# Designing a minibinder against a Marinilabiliaceae recombinase/integrase

The target is a tyrosine-type recombinase/integrase from Marinilabiliaceae, possibly a single domain of it.

Target sequence: MVQEKKCLFCSCLIRGKSTAAPTLLKHRIILTLIYSAGLRGQEVINLKISDIDFERMVIHIRQSKYKKDRIVPLSPTMAIGLEKYLRAENPHVWLFNGKEPDGRYSVKGLSWVMRENLKKTSIAKSVNLHSLRHSYATHLLEQGLNIVTLRDLLGHADISTTMIYLHVAQCQHINPHSPLDTLYGKALQ

Starting binder sequence: MEEFLREQYRLLKEAGLEEDDIEEIIYSMRQLLERNISKKSEEEMRRLMRELERIVRAIIRFHRASQ

Folding the sequences together gives this model.
């Protein structure tokens, strides 16, 4: 059914085993970071190397305008990937450099990478960077994270925006189309 | 469903929210509706859409109060 297959779309982009996964290490690391930390595309390209705190296992998400800075957990798996990336690519100032010396990578470039790799699989026409962030949010709620903590991790000023994710996560555990299970439950007990 | 989402997009844009934030909201609402369209009755779907409308209105109110 649909739910795990939607998460599978994100998994295909991130896991190196999938033919849809980007071939360049930088691209795989960026997409994995968005998924593992719930970042916006603009947030991930704005990361500086100094924003990654390997000792405290957190990422500092700096904002430039009208939004508050936040701290998100750095997963152990992501930390391993970032250390490998740093050693292999040796970036300067920005965690992800673009074509220009000491310049940042671009959101347009990342969106293009996502689209081109997904086209090979015909998985989804409208899968985008929000798909990765959406999967992060719903996964955490399914694991029991409270909605207030999720709001803070996603950087939502208003809990109302975060509430949409709560409805999505709750639908996974609702079994309204299984009246047979209800009937069998009574009979077996 | 597309007409409903287009209307919510329009309301959020008219209220002055940033495009990236609008796209996040609309994407999440689409996922919710798509997961439920085959599982719920028309009445249940109408209730869900009304709840989403209330959420959009709350987002707009908060945004305006923050300006």
């Amino acid at each position: 059914m649909v739910q795990e297959k939607k998460c599978l779309f994100c998994s295909c982009l991130i896991r190196g085993k999938s033919t849809a996964a980007p071939t360049l290490l930088k691209h795989r690391i960026i997409l994995t970071l968005i998924y593992s930390a719930g970042l916006r595309g603009q947030e991930v390209i704005n990361l500086k190397i100094s924003d990654i705190d390997f000792e405290r296992m957190v990422i500092h998400i700096r904002q430039s305008k009208y939004k508050k800075d936040r701290i998100v957990p750095l997963s152990p798996t992501m930390a391993i990937g970032l250390e490998k990336y740093l050693r292999a690519e040796n970036p300067h100032v920005w965690l992800f450099n673009g074509k220009e010396p000491d310049g940042r990578y671009s959101v347009k470039g990342l969106s293009w990478v996502m689209r081109e790799n997904l086209k090979k699989t015909s998985i989804a026409k409208s899968v985008n960077l929000h798909s990765l962030r959406h999967s992060y949010a719903t996964h955490l709620l399914e694991q029991g994270l409270n909605i207030v903590t999720l709001r803070d991790l996603l950087g939502h000023a208003d809990i109302s925006t975060t509430m949409i994710y709560l409805h999505v996560a709750q639908c996974q555990h609702i079994n309204p189309h299984s009246p047979l299970d209800t009937l069998y439950g009574k009979a077996l007990q | 469903m597309e007409e409903f989402l287009r209307e919510q997009y329009r309301l959020l844009k008219e209220a002055g929210l940033e495009e990236d934030d609008i796209e996040e909201i609309i994407y999440s609402m689409r996922q919710l509706l798509e997961r439920n369209i085959s599982k719920k009755s028309e009445e249940e779907m109408r209730r869900l859409m009304r709840e989403l409308e209330r959420i959009v209105r709350a987002i707009i109110r908060f945004h305006r109060a923050s300006q």

Every structure and outcome here is a computer prediction, with no laboratory measurement behind it.

## Trial 1: Q31→M/I55→L

The pair Q31→M/I55→L is disfavored by the calculation. In the starting design, our first baseline, Q31 on binder helix 2 rests against target H134, and I55 on helix 3 meets target S160 and I164. Methionine removes a polar amide and leucine moves a branch point. The variant cannot be placed reliably, so neither change can be singled out.

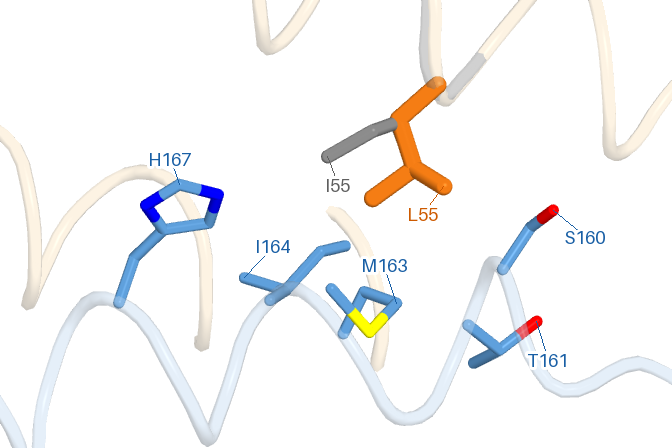
I55→L, overlaid on the earlier pose near target S160, M163 and I164, with the old side chain gray, the new one orange and target residues blue. Dashes in these pictures mark polar contacts in a single prediction; the text goes by what most predictions agree on, which may be fewer bonds.

## Trial 2: S28→A/R35→K

With S28→A/R35→K, predicted affinity is higher, and this becomes the baseline. On helix 2, S28 hydrogen-bonds to target H134 and Y165, whereas alanine keeps only the packing against target I164. K35 preserves the arginine's hydrogen bond to the backbone of target V168. The serine's bonds therefore look dispensable, perhaps because a methyl group suits the nonpolar I164, though either mutation could supply the gain.

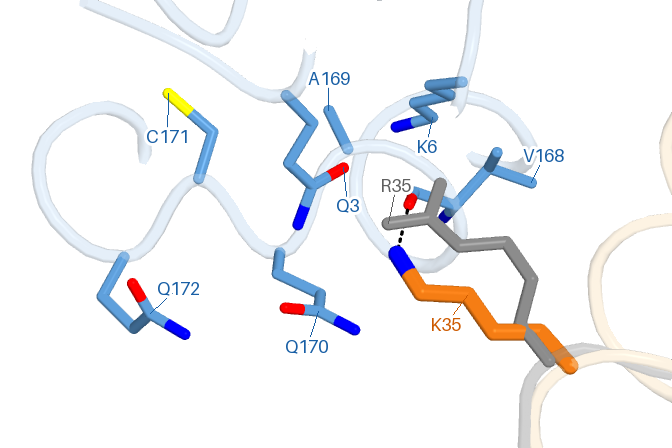
R35→K beside target V168, A169 and Q170.

## Trial 3: M29→A/Q31→M

M29→A/Q31→M leaves predicted affinity about the same, so neither is kept. Shortening binder M29 nearly removes its contact with target I164. M31 lies against target H134 as the glutamine did, and binder A28 picks up target Y165. Small losses and gains may be cancelling.

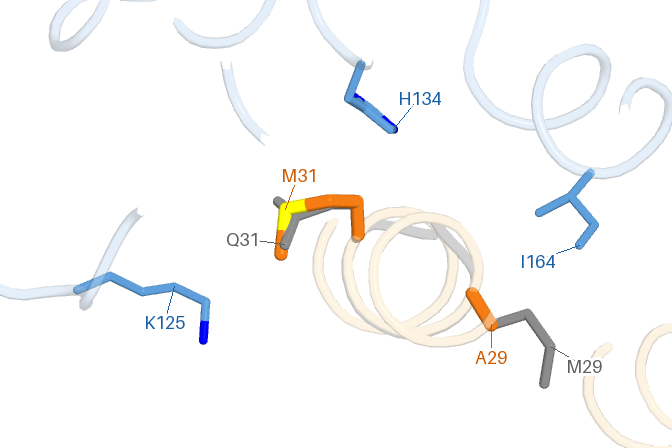
M29→A and Q31→M with target H134 and I164.

## Trial 4: E23→Q/I55→L

The variant E23→Q/I55→L is predicted to bind much worse than the baseline. E23, on helix 2, normally leans on target H130, while I55 sits against target S160 and I164. Glutamine keeps glutamate's shape but removes its charge, which might matter on this histidine-rich surface. Without a trustworthy model of the complex, that remains a guess.

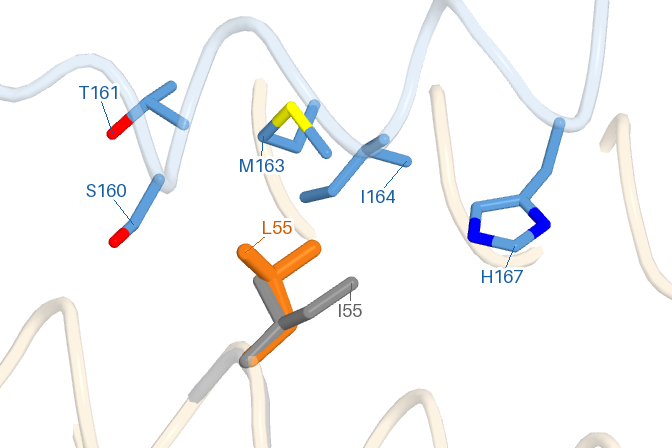
I55→L, overlaid on the earlier pose near target S160, M163 and I164.

## Trial 5: E23→Q/L32→A

Predicted affinity is far lower for E23→Q/L32→A. Besides neutralizing the residue next to target H130, this trims the helix 2 leucine that covers target H167 and V168. No dependable binding arrangement emerges. E23→Q is shared with the previous trial, which makes it a suspect without isolating it.

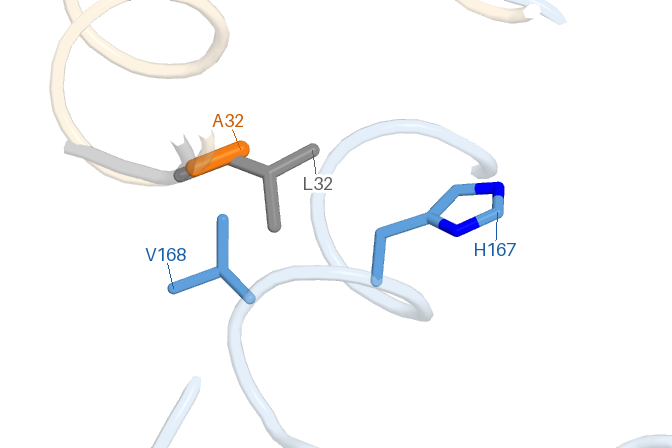
L32→A, overlaid on the earlier pose beside target H167 and V168.

## Trial 6: L32→M/A58→L

The calculation strongly disfavors L32→M/A58→L. Methionine puts a longer, more flexible chain where L32 meets target H167 and V168. On helix 3, A58 only grazes target D158 and S160, and leucine adds nonpolar bulk by those polar residues. Either change might fit poorly, but the docking is too uncertain to tell.

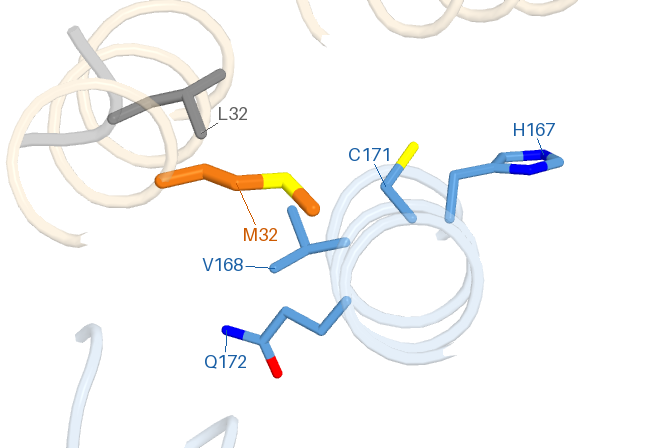
L32→M near target H167, V168 and C171.

## Trial 7: E23→Q/Q31→M/I55→L

Combining E23→Q/Q31→M/I55→L gives much lower predicted affinity. The original side chains touch target H130, H134 and the S160/I164 patch, respectively, and the variant finds no convincing position on the target. Adding M31 thus does not rescue the pair from trial 4. The baseline still carries only S28→A/R35→K.

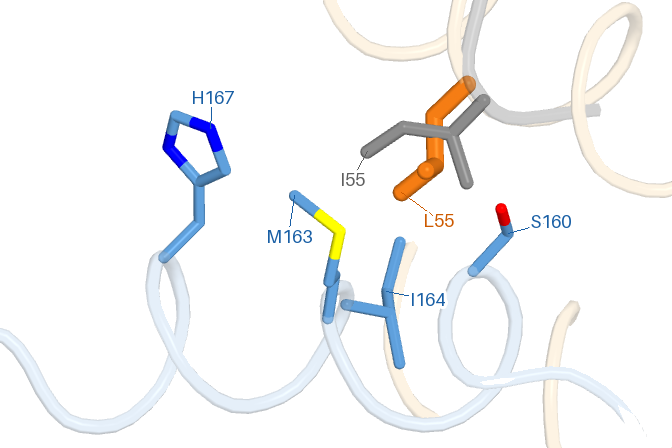
I55→L among target S160, M163, I164 and H167.

## Trial 8: Q31→M/L32→A

Q31→M/L32→A is predicted to bind much better, and both mutations enter the baseline. Binder M31 now spans target H134 and V168, while A32 keeps H167 and gives up V168. Elsewhere, binder A28 reaches target Y165, K35 forms a salt bridge with target E142, and N36 hydrogen-bonds to the backbone of target H167.

A plausible reading is that the smaller residue at 32 lets helix 2 settle closer and leaves V168 available to the methionine. Neither mutation brought a gain with its earlier partners, so the benefit may depend on the pairing.

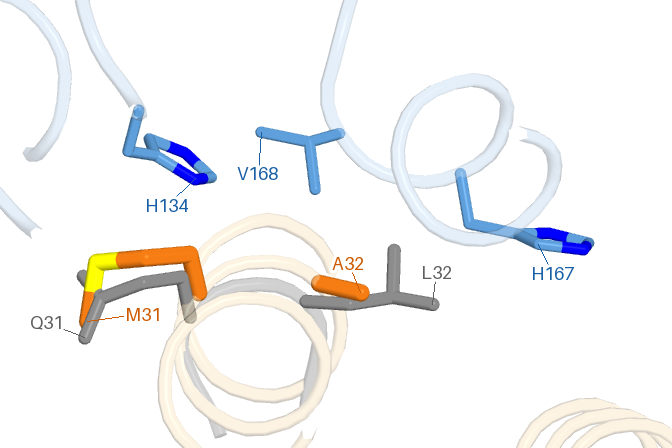
Q31→M and L32→A with target H134, H167 and V168.

## Trial 9: E18→D/I55→L/F62→H

E18→D/I55→L/F62→H is strongly disfavored by the calculation. In the baseline, the binder's loop residue E18 forms a salt bridge with target K67, and helix 3 presents I55 to target S160 and I164 and F62 to target A157 and D158. Aspartate keeps the charge with less reach, which could strain the bridge. The modelled complex is too unreliable to check this.

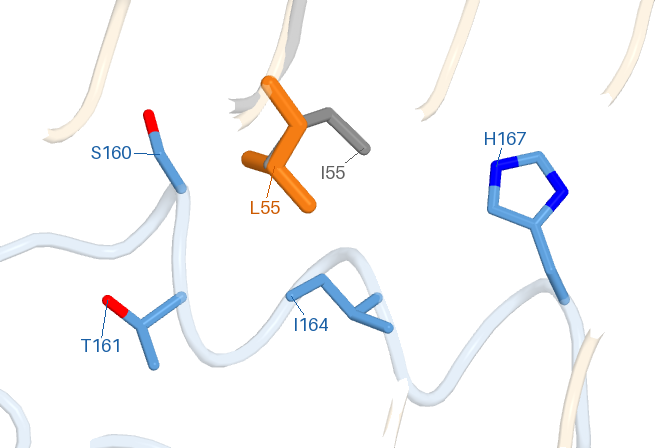
I55→L, overlaid on the earlier pose near target S160, T161 and I164.

## Trial 10: E42→P/I55→L/F62→H

For E42→P/I55→L/F62→H, predicted affinity is higher, and all three are carried forward. Binder L55 retains target S160 and I164 and adds M163, a suitably nonpolar neighbor. H62 keeps the phenylalanine's contacts with target A157 and D158, offering a more polar ring beside the acid. Binder K35 loses a contact with target Q170.

Position 42 makes no lasting contact with the target as either residue, though proline might steady the start of helix 3. Only positions 18 and 42 distinguish this variant from trial 9, so D18 hurts, P42 helps, or both. L55, present in several disfavored variants, is evidently acceptable in this setting.

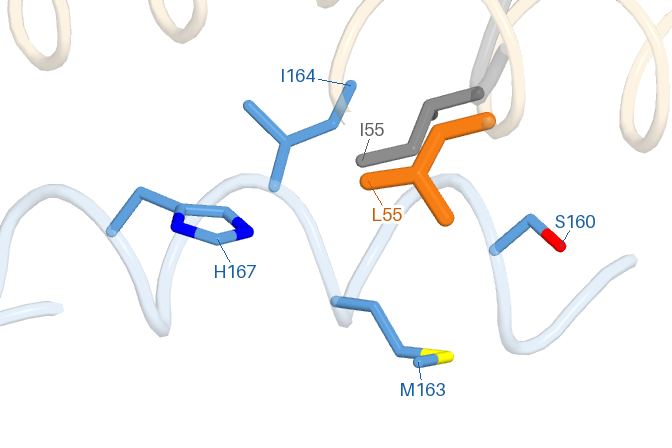
I55→L with target S160, M163, I164 and H167.

## Trial 11: E24→L/L55→Q

The binder with E24→L/L55→Q is predicted to bind far worse. E24, on helix 2, forms a salt bridge with target R133 and hydrogen bonds with target H156 and Y165, none of which a leucine side chain can make. Glutamine at 55 brings a polar group to target M163 and I164. Both swaps look chemically mismatched, although no credible pose is available to separate their effects.

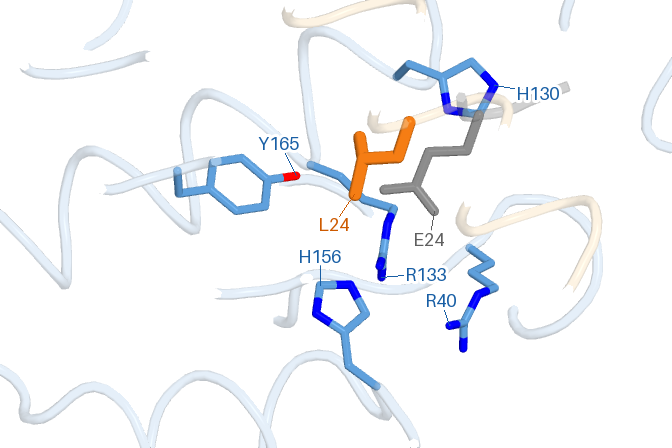
E24→L among target R40, R133, H156 and Y165.

## Trial 12: D21→G/A58→L

Predicted affinity drops sharply with D21→G/A58→L. Binder D21 bridges to target R40 and K67; glycine loses both and may also loosen helix 2. L58 merely brushes target D158 and S160, as alanine did, and binder M31 slips off target V168. The missing salt bridges are the likeliest cause, but L58 also appeared in the disfavored trial 6 and may contribute.

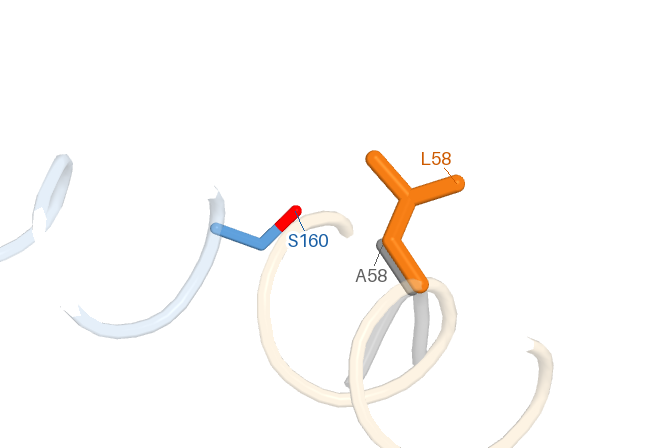
A58→L next to target S160.

## Trial 13: E18→R/K35→F/L48→V

E18→R/K35→F/L48→V is predicted to bind worse. Arginine at 18 replaces the salt bridge to target K67 with two positive charges close together. F35 rests on target V168 as lysine does in the baseline, while the shorter V48 on helix 3 hardly reaches target H167.

The polar network also shifts: target R40 pairs with binder E24 instead of D21, and E24 loses its hydrogen bond to target Y165 and its packing on H156. Repulsion and lost packing could both play a part.

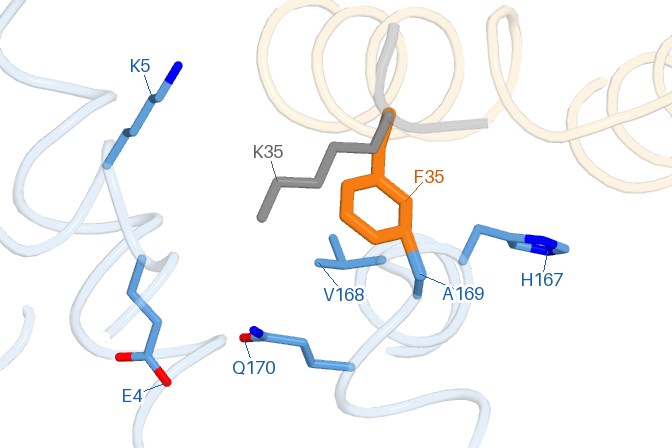
K35→F near target H167, V168 and Q170.

## Trial 14: D20→R/L52→F/I59→T

The calculation heavily disfavors D20→R/L52→F/I59→T, and the binder shifts on the target. On helix 2, D20 only skims target R40 and H130. Arginine there reaches target E43 through a salt bridge and Q63 through a hydrogen bond, but presses against the positive R40 and K67. On helix 3, F52 meets target V168, where leucine lightly touched I164 and H167. T59 keeps target S160, loses T161 and hydrogen-bonds to Y184.

Binder D21 trades its bridge to target K67 for contacts with H156, A157 and T161, while E23 and E24 lose their packing on target H130 and H156. The new contacts apparently fail to make up for the disrupted ones.

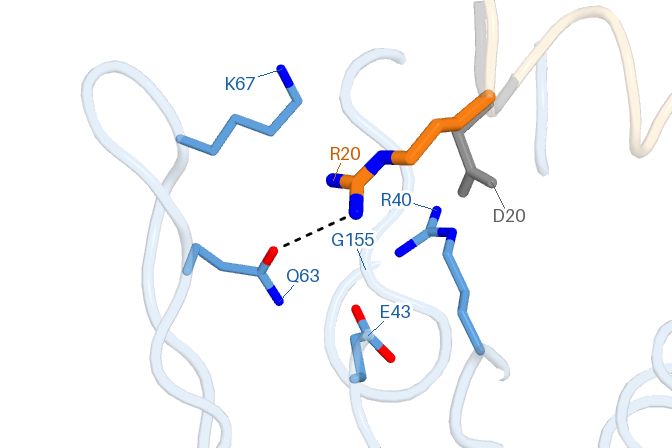
D20→R near target R40, E43, Q63 and K67, with the old binder overlaid on the new pose.

## Trial 15: E24→A/I59→L

With E24→A/I59→L, predicted affinity is far lower. Alanine removes the carboxylate that engages target R133, H156 and Y165, and leucine reshapes the side chain lying on target S160 and T161. As in trial 11, the binder's placement becomes uncertain. Both trials point to a need for E24, although each includes a second mutation.

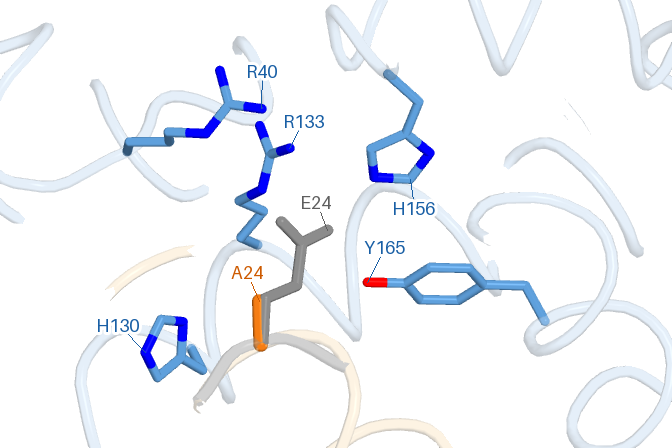
E24→A, overlaid on the earlier pose near target R133, H156 and Y165.

## Trial 16: E23→A/H62→D

E23→A/H62→D is predicted to bind much worse. Binder A23 still touches target H130, though without a charge. D62 gains a hydrogen bond to target S160, but leaves A157 and places its negative charge beside target D158. Binder K35 regains target Q170. Repulsion between the aspartates is a reasonable explanation, and losing E23 may add to it.

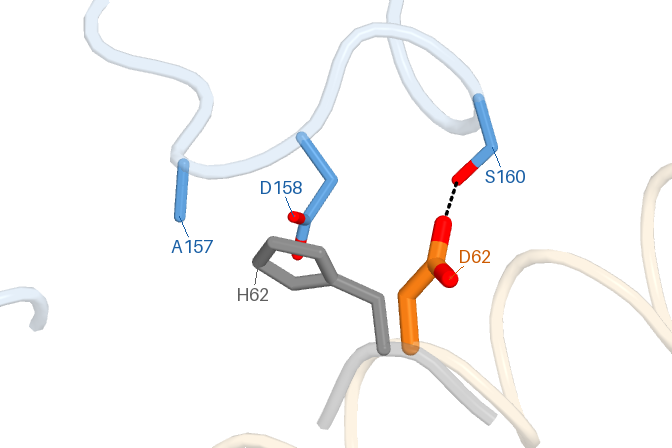
H62→D with target A157, D158 and S160.

## Trial 17: E23→F/A28→Q

The pair E23→F/A28→Q is strongly disfavored by the calculation. Phenylalanine puts a bulky, uncharged ring by target H130, and glutamine needs much more room than the alanine nestled against target I164 and Y165. Crowding is plausible, but there is no well-defined complex to confirm it.

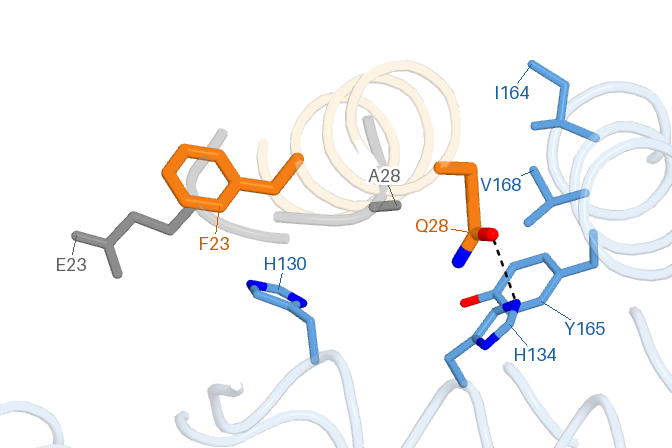
E23→F and A28→Q near target H130, H134, I164 and Y165.

## The final design

The best design comes from trial 10 and carries S28→A/Q31→M/L32→A/R35→K/E42→P/I55→L/F62→H. It is predicted to bind much better than the starting design, with a confidently modelled interface.

Final sequence: MEEFLREQYRLLKEAGLEEDDIEEIIYAMRMALEKNISKKSPEEMRRLMRELERLVRAIIRHHRASQ

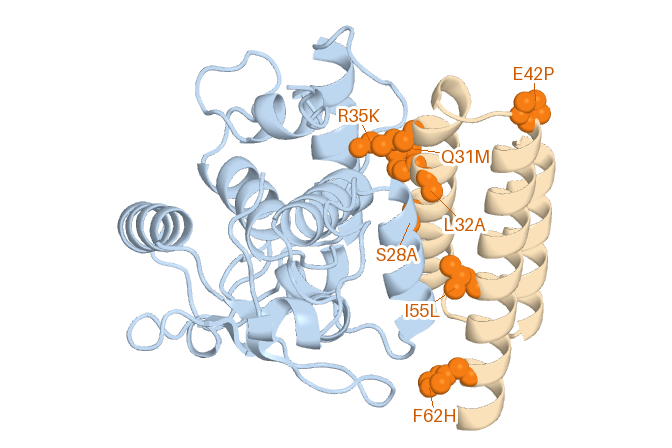
The final complex, with the target pale blue, the binder pale orange and side chains that differ from the start as orange spheres.

## What this target wants from a binder

The predictions favor acidic residues facing the target's basic patch: binder E18 at K67, D21 at R40 and K67, and E24 at R133, H156 and Y165. Binder E23, beside target H130, also seems worth keeping. Every variant altering one of these is disfavored, although always with other mutations present.

Along helix 2, the calculation prefers small side chains at 28 and 32, against target I164, Y165 and H167, with a flexible, nonpolar methionine at 31 covering H134 and V168. Binder K35 and N36 extend this contact to target V168 and H167. Binder Y27, on target H130, S131 and H134, and I25, on T161, belong to the interface but are untested.

On helix 3, the favored design has aliphatic residues at 48, 55 and 59, facing target H167, M163/I164 and S160/T161, respectively. It places a histidine ring at 62 by target A157 and D158, and a proline at 42, away from the interface.

The predictions argue against positive charge near target R40 and K67, negative charge near D158, extra bulk at binder 28 or 58, and polar replacements at 55 or 59. These preferences are inferred from combinations, and the same mutation can fare very differently with different partners.